Researcher: The site I want to cover on the DUF4332 domain-containing protein from Chara braunii mixes opposites. Acidic Asp31, Asp130 and Glu133 lie among basic Arg37, Arg64, Arg85, Arg126 and Arg127, with greasy Leu30, Leu128, Val129 and Val131 between them. A binder has to match charges without burying any unpaired, and still cover the greasy patch. These are the sequences, numbered straight along each chain rather than by an antibody scheme.

Target: MKVEELSGVGPVNAVKLRQAAQITTPSELLDRCATIRGRRDIKERTGIKKKVLLDWVKTADLFRIKGLGPHFSELLKQTGVSTVRELRYREGNELLQKMKALNEERRVTRRQPTLDLVRHWIDQSRRLVDVVEFPSNFCK

Starting nanobody: DVQLQESGGGLVQAGGSLRLSCAASGSPISDYVKGWWRQAPGKEREFVARISAGGTTYLADSVKGRFTISIDSAENTLALQMNRLKPEDTAVYYCFAARFNDYWGQGTQVTVSS

Co-folded model of the target and the binder:
């Protein structure tokens, strides 16, 4: 999976990430940018703002979940669930209904997710270790 | 990739101490979120302790004040010092390291007799 699969990266930022930081995949972006220090380093190398890097890191975090691809992850983010940590605390049926309602309005995905699929995502999220470090002001 | 191997498990009487070690190879353990989970027979795995890649430590409420987690970057090892052990601490203890992928050791048995 190429780093351009992260919504908002685009070809210009993909070149910056590759040439200045040797980042070509979402997993490499997460590995390098999960920490505050890592995002500072990549900002200095690439000129990409730390807030933007964090947004992409959150999407890459969701990609750790099997069966959760770019289109479903974009729909999920629109419900307010941006990370594995946030996903694990959701109720499966409630989350499904929010995703369906948003997708009816916005047509982010061709298929609606099923309840079984959403519950499978949540179960996986409970088994994954939290790896994204958030700035302290996010906790306030 | 990182490979993890636990050691230091064994049988100990209640109130005793044990030190678990986790040797990491292939990558510096300091670059990962790393720590320990445990699994008692018939129960789900439970979190014990972790150190974030940024160095912040977290311990489960059930082990606070009794367990200490540390790393030795020079030896590329993770340690869990377990003091005042109780029979309910009996479990297989697993070392983990995580970023995009999660890596786990094979586990080491800790048995606390009454």
């Amino acid at each position: 999976m190429k780093v351009e699969e992260l919504s908002g990266v685009g070809p210009v930022n993909a070149v910056k990430l590759r040439q200045a930081a040797q980042i070509t995949t979402p997993s490499e972006l997460l590995d390098r940018c999960a920490t505050i220090r890592g995002r500072r380093d990549i900002k200095e190398r690439t000129g990409i703002k730390k807030k933007v890097l964090l947004d992409w890191v959150k999407t890459a975090d969701l990609f750790r979940i099997k069966g959760l691809g770019p289109h479903f992850s974009e729909l999920l983010k629109q419900t307010g669930v941006s990370t594995v940590r946030e996903l694990r605390y959701r109720e499966g049926n409630e989350l499904l209904q929010k995703m369906k309602a948003l997708n009816e309005e916005r047509r982010v995905t061709r298929r609606q997710p099923t309840l079984d699929l959403v519950r499978h995502w949540i179960d996986q999220s409970r088994r994954l270790v939290d790896v994204v470090e958030f700035p302290s002001n996010f906790c306030k | 990739d990182v490979q993890l191997q636990e050691s230091g498990g064994g049988l100990v009487q209640a109130g005793g101490s044990l030190r678990l070690s986790c040797a990491a190879s292939g990558s510096p353990i300091s670059d990962y979120v790393k720590g320990w989970w445990r699994q008692a027979p018939g129960k789900e795995r439970e979190f014990v302790a972790r150190i974030s890649a940024g160095g912040t430590t977290y311990l489960a409420d059930s082990v606070k004040g009794r367990f200490t987690i540390s790393i030795d970057s020079a030896e590329n090892t993770l340690a869990l010092q377990m003091n005042r052990l109780k029979p309910e601490d009996t479990a297989v203890y697993y070392c983990f390291a995580a970023r995009f992928n999660d890596y786990w050791g094979q586990g080491t048995q800790v048995t606390v007799s009454s």

Modeller: Everything I say about structure or binding is a model's prediction, plausible but untested in the laboratory. In the starting complex, the binder's Val33 (CDR1) and its CDR3 residues Phe96 and Ala98 cover target Val129. Arg99 pairs with target Asp31, and Asp102 with target Arg64. This start is our first reference.

Researcher: Take Phe100 in CDR3, which lies against target Ser27, Leu30, Phe63 and Arg64. Is Phe100His a gain-of-affinity substitution?

Modeller: Yes, predicted affinity improves, and His100 joins the reference. The backbone hydrogen bond to target Asp31 stays, and the new side chain adds another to the same residue. Contact with Leu30, Phe63 and Arg64 is given up. Probably a ring that is also polar suits this acidic spot better than a purely greasy one.

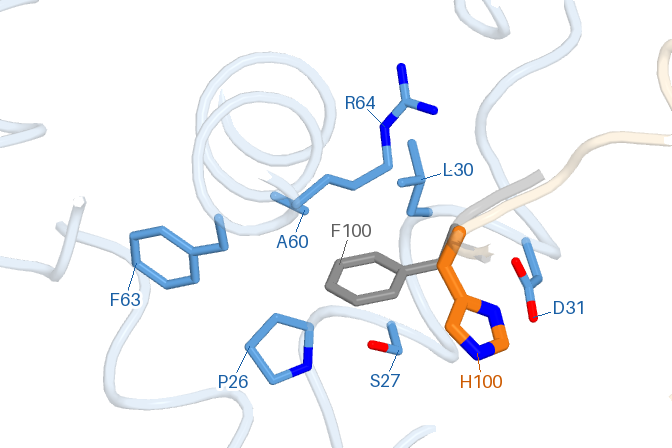
Phe100His in close-up, old side chain gray, new one orange and target residues blue, including Ser27, Leu30, Asp31 and Arg64. Here and below, any dashes link polar atoms that lie close in one sampled model; some don't hold up in repeat predictions, and the text doesn't count them.

Researcher: The next round combines three mutations: Gly54Tyr in CDR2, with His100Arg and Asp102Met in CDR3. Could they cost the binder some of its grip on the target?

Modeller: Yes, the predicted grip loosens greatly, so the reference stands. Gly54 only grazes target Thr35 and Glu133, while His100 bonds to Asp31 and Asp102 pairs with Arg64. With all three changed, the model finds no dependable placement, so the new contacts can't be read, nor can the blame be divided.

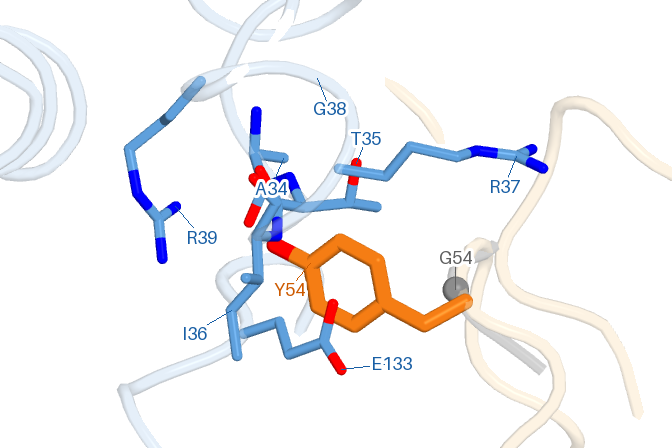
Gly54Tyr laid onto the earlier design's pose, near target Thr35, Arg37 and Glu133.

Researcher: Arg50 in CDR2 hydrogen-bonds to the backbone of target Asp130, but sits near target Arg85, another positive charge. Would you expect Arg50Leu to loosen this binder's hold on the target?

Modeller: Yes, it loosens it severely in the prediction, and Arg50 stays. The complex no longer settles into a reliable arrangement. Leucine's side chain can't hydrogen-bond, so losing the link to Asp130 is a likely reason.

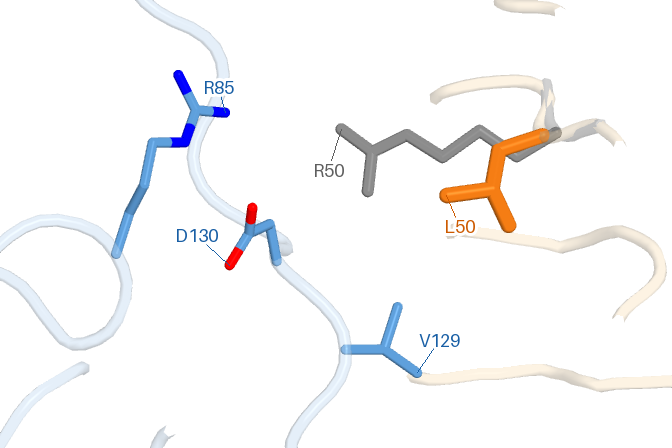
Arg50Leu laid onto the earlier design's pose, with target Arg85, Val129 and Asp130.

Researcher: Asp102 in CDR3 pairs with target Arg64, touches Leu128 and Val129, and hydrogen-bonds to Val129's backbone. Does Asp102Tyr weaken binding?

Modeller: Yes, it does, by a wide margin in the prediction, and Asp102 is kept. Again there is no trustworthy pose to read. Tyrosine is much larger and has no negative charge, and the bulk may be what this position can't take.

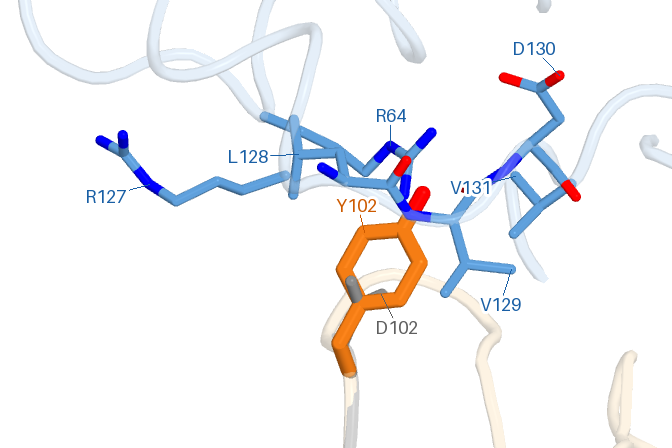
Asp102Tyr laid onto the earlier design's pose, near target Arg64, Leu128 and Val129.

Researcher: Phe96 in CDR3 lies on target Val129. Is Phe96Gln a gain-of-affinity substitution?

Modeller: No, it sharply reduces predicted affinity, and the reference is unchanged. The model can't place the variant with any certainty. Glutamine is polar and has no ring, so it is probably a poor partner for a greasy valine.

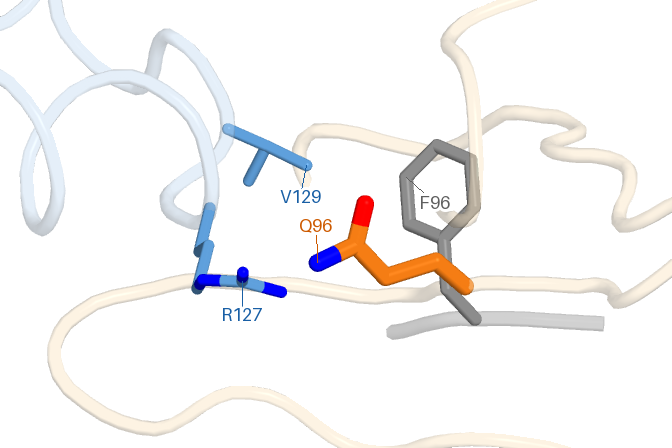
Phe96Gln beside target Arg127 and Val129.

Researcher: Now three conservative mutations together: Arg50Lys, His100Asn and Asp102Glu. Could they cost the binder some of its grip on the target?

Modeller: Yes, the modelled grip loosens a great deal, and none is adopted. Lys50 keeps the bond to Asp130's backbone, and Glu102 keeps all of Asp102's contacts. Asn100 bonds to target Ser27 but loses both hydrogen bonds to Asp31, and Arg99 no longer lies against Asp31. That weaker hold on Asp31 may matter, though the round can't isolate any one mutation.

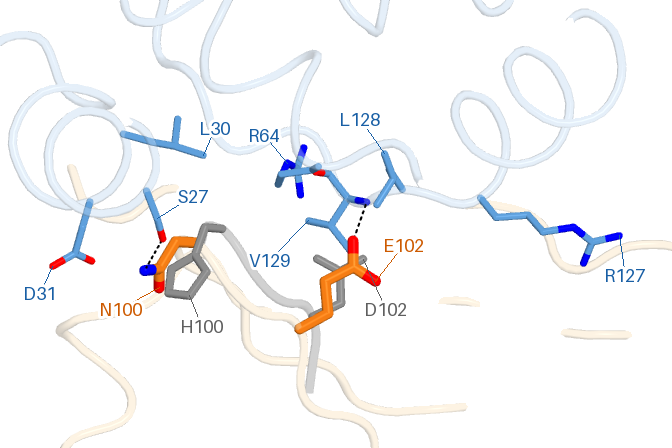
Asp102Glu and His100Asn with target Ser27, Asp31, Arg64 and Val129.

Researcher: Back to position 102 by itself, still aspartate in the reference. Would you expect Asp102Ser to loosen this binder's hold on the target?

Modeller: No, the prediction is that it tightens it, and Ser102 enters the reference. The contacts don't explain this: the salt bridge to Arg64 disappears, and serine merely brushes Val129. One inference is that a small, uncharged polar residue fits here with less strain.

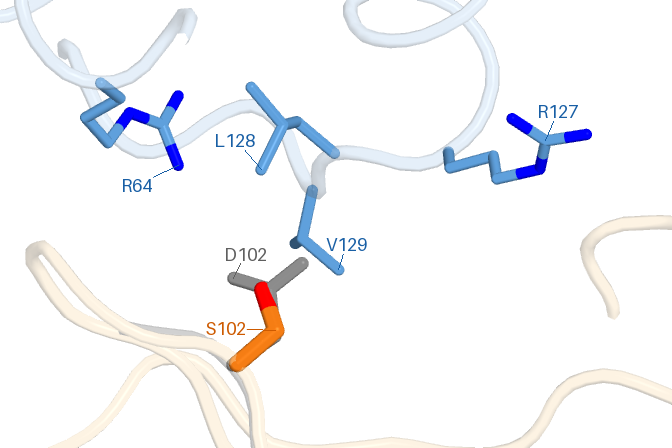
Asp102Ser with target Arg64, Leu128 and Val129.

Researcher: Ala53 in CDR2 just reaches target Thr35. Does Ala53His weaken binding?

Modeller: Yes, it plainly does in the prediction, so Ala53 remains. Yet the contacts look richer: His53 lies against Thr35, and Arg50 swaps its bond to Asp130's backbone for a salt bridge with that residue. Arg50 also comes close to target Arg85, an unfavorable pairing, but the contacts don't really account for the loss.

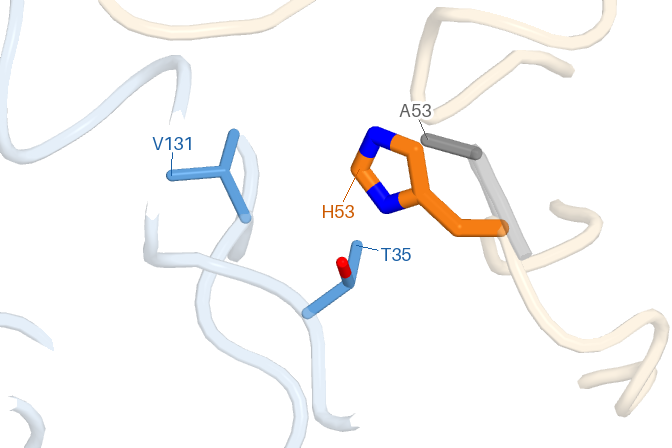
Ala53His beside target Thr35 and Val131.

Researcher: Val33 in CDR1 rests on target Val131. Is Val33Thr a gain-of-affinity substitution?

Modeller: Yes, computed affinity improves, and Thr33 is carried forward. Threonine is about valine's size and still covers Val131. Around it, Arg50 now forms a salt bridge with Asp130 in place of the backbone bond, Ser52 hydrogen-bonds to target Glu133, and framework Trp37 reaches Arg127. Those neighboring contacts probably explain the gain better than position 33's own.

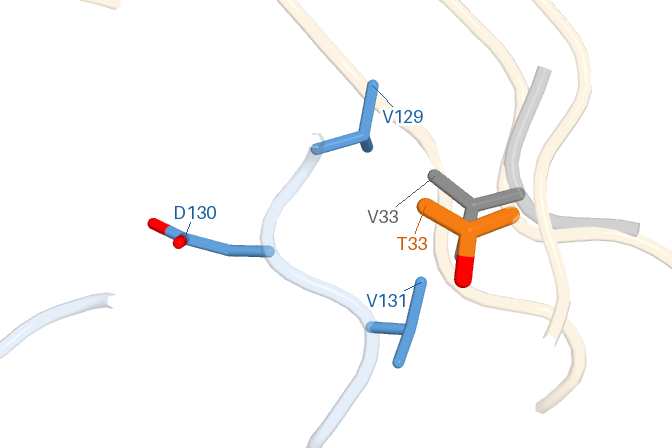
Val33Thr with target Val129, Asp130 and Val131.

Researcher: With Arg50 now in a salt bridge to Asp130, could Arg50Trp cost the binder some of its grip on the target?

Modeller: Yes, the grip is predicted to loosen drastically, and Arg50 survives again. Trp50 finds no lasting partner on the target. Framework Phe47 gains Val129, but Trp37 loses Arg127 and Ser52 loses Glu133. Tryptophan has no positive charge to offer Asp130, which likely hurts.

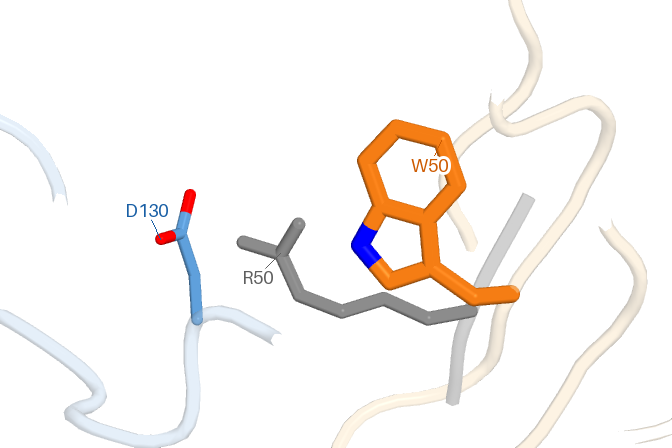
Arg50Trp near target Asp130.

Researcher: Gly54 in CDR2 sits at the edge, near target Thr35 and Glu133. Would you expect Gly54Asp to loosen this binder's hold on the target?

Modeller: Yes, it loosens it heavily in the prediction, and Gly54 stays. Asp54 does meet target Arg37, including through a backbone hydrogen bond, but it also brings a negative charge up to Glu133. That repulsion is a plausible cause. Arg50's salt bridge to Asp130 also reverts to a backbone bond, and Trp37 loses Arg127.

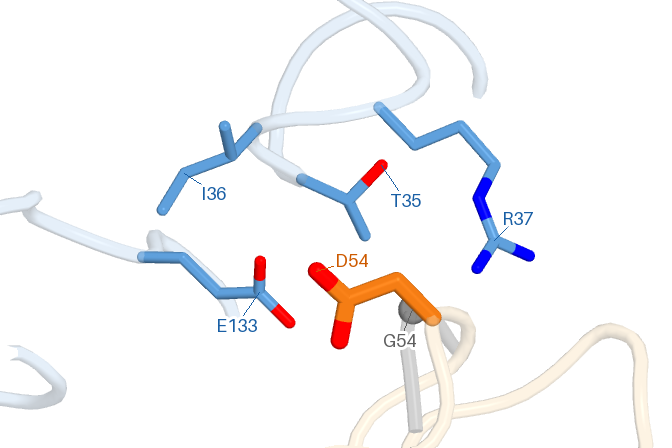
Gly54Asp with target Thr35, Arg37 and Glu133.

Researcher: Arg99 in CDR3 forms a salt bridge with target Asp31. Does Arg99Gly weaken binding?

Modeller: Yes, very strongly in the prediction, and Arg99 is retained. Glycine has no side chain with which to answer Asp31's charge. Its backbone hydrogen bond to target Arg64 evidently doesn't make up for that.

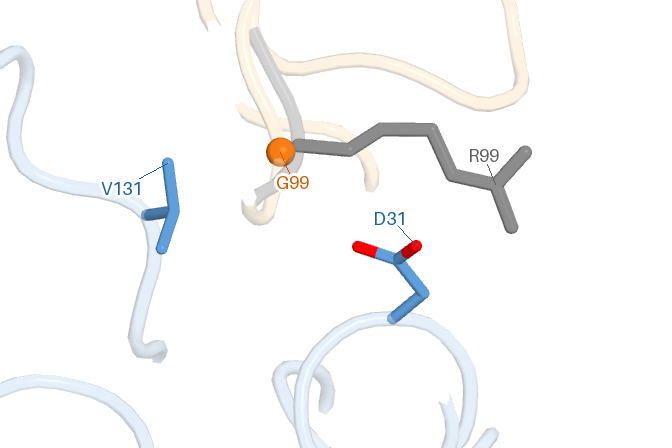
Arg99Gly near target Asp31 and Val131.

Researcher: At position 96, what about a larger aromatic residue on Val129? Is Phe96Trp a gain-of-affinity substitution?

Modeller: No, predicted affinity falls steeply, and Phe96 holds its place. The model gives no dependable pose. Tryptophan is greasy and aromatic too, so its extra size is the likelier problem.

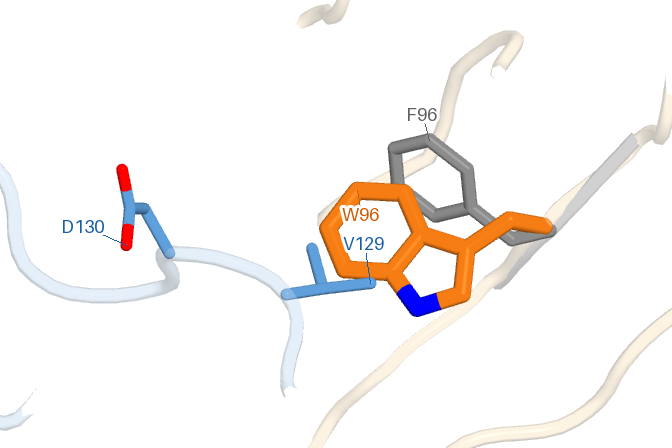
Phe96Trp laid onto the earlier design's pose, near target Val129 and Asp130.

Researcher: His100 touches Ser27 and hydrogen-bonds to Asp31 through both backbone and side chain. Could His100Gln cost the binder some of its grip on the target?

Modeller: Yes, the expected grip is far looser, and His100 stays. The complex can't be placed reliably. Glutamine is polar but not aromatic, whereas the original phenylalanine was aromatic but not polar. Histidine is both, which may be why it does best.

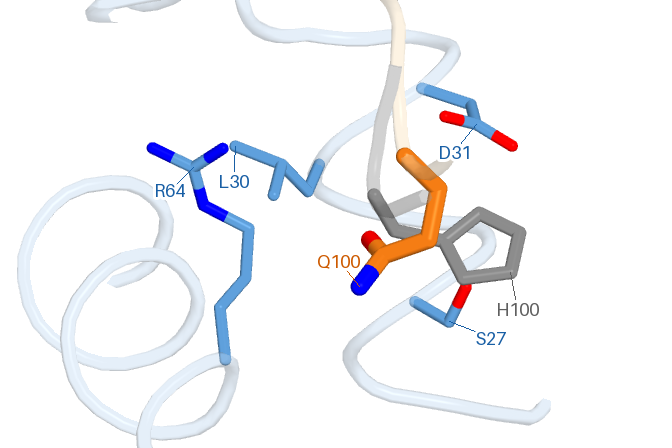
His100Gln with target Ser27, Leu30, Asp31 and Arg64.

Researcher: The next round changes three CDR2 residues near Glu133: Ser52Asn, Gly55Leu and Thr56Met. Would you expect them to loosen this binder's hold on the target?

Modeller: No, together they tighten it in the prediction, and all three join the reference. Asn52 keeps the hydrogen bond to Glu133 and adds contact with Thr35, while Met56 lies against Glu133. Leu55 has no lasting contact. Arg50 gives up its salt bridge with Asp130. Wider coverage by the longer side chains may help, but the credit can't be split.

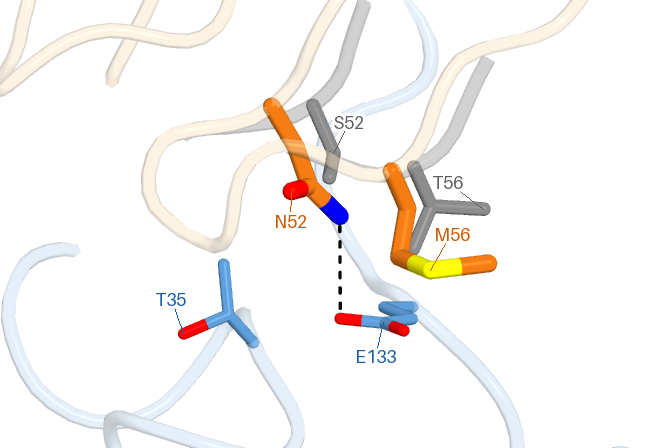
Ser52Asn and Thr56Met with target Thr35 and Glu133.

Researcher: Arg50 is back on Asp130's backbone. Do Arg50Lys, Asn52Leu and Met56Asn, made together, weaken binding?

Modeller: Yes, they do, profoundly in the prediction, and none is kept. Lys50 still bonds to Asp130's backbone. Leu52 touches Glu133 but loses the hydrogen bond to it and the contact with Thr35, and Asn56 only skims Glu133. Leucine can't hydrogen-bond to an acidic residue through its side chain, a likely contributor, though the three aren't separated.

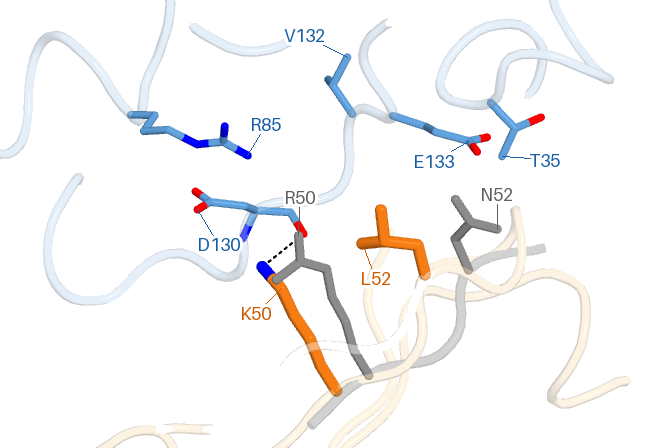
Asn52Leu and Arg50Lys with target Thr35, Arg85, Asp130 and Glu133.

Researcher: Arg99 still faces Asp31. Is Arg99Lys, which preserves the positive charge, a gain-of-affinity substitution?

Modeller: No, it cuts predicted affinity severely, and the reference keeps Arg99. No reliable pose emerges. Since lysine has the same charge, charge alone seems not to be enough here; arginine's larger, flatter end group may be needed.

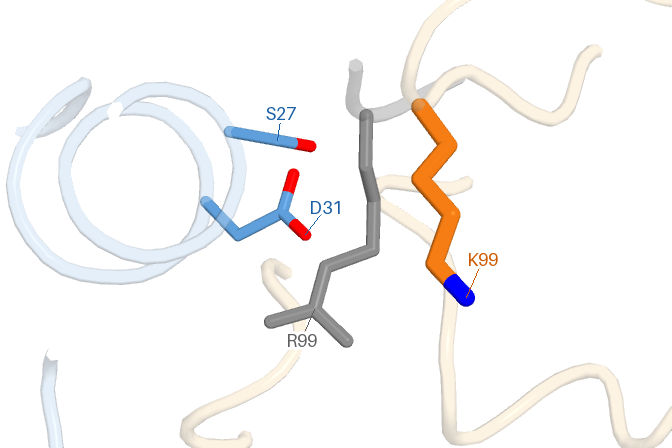
Arg99Lys near target Ser27 and Asp31.

Researcher: Ser102 barely meets Val129. Could Ser102Leu, a greasier choice, cost the binder some of its grip on the target?

Modeller: Yes, the grip is predicted to loosen enormously, so Ser102 stays. The model can't settle the complex. Leucine is bulkier and nonpolar, and either property could be at fault, even with a greasy valine nearby.

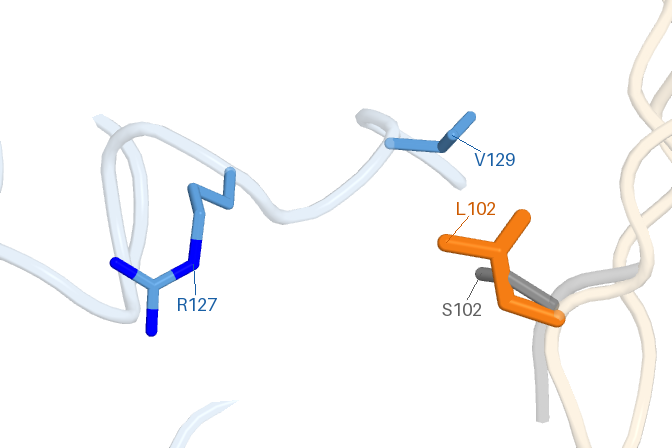
Ser102Leu laid onto the earlier design's pose, near target Arg127 and Val129.

Researcher: Which design comes out best overall?

Modeller: The reference as it now stands, with Thr33, Asn52, Leu55, Met56, His100 and Ser102. It is predicted to bind far better than the start, with a confidently modelled interface.

Best design: DVQLQESGGGLVQAGGSLRLSCAASGSPISDYTKGWWRQAPGKEREFVARINAGLMTYLADSVKGRFTISIDSAENTLALQMNRLKPEDTAVYYCFAARHNSYWGQGTQVTVSS

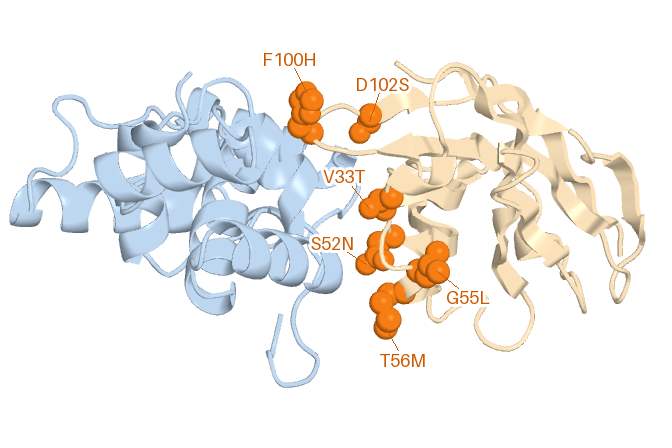
The whole final complex, target pale blue and binder pale orange, with side chains that differ from the start as orange spheres.

Researcher: So what does this target want from a binder?

Modeller: The predictions favor a few exacting positions in CDR3. Keep arginine at 99 for Asp31, since neither glycine nor lysine replaces it. Keep histidine at 100, polar and aromatic, for Ser27 and Asp31. Position 96 wants phenylalanine on Val129, neither polar glutamine nor bulkier tryptophan. Position 102 wants a small polar residue: serine beats aspartate, while tyrosine and leucine fail.

In CDR2, keep arginine at 50 to reach Asp130. Leucine and tryptophan fail there, and lysine fails only in company, so its own effect is unknown. Asparagine at 52 and methionine at 56 suit the Thr35 and Glu133 edge, though they arrived together with Leu55. Leave 53 and 54 small, and avoid a negative charge near Glu133. In CDR1, threonine at 33 is favored over valine. Above all, don't judge by contacts alone: losing a salt bridge at 102 helps, and gaining contacts at 53 doesn't.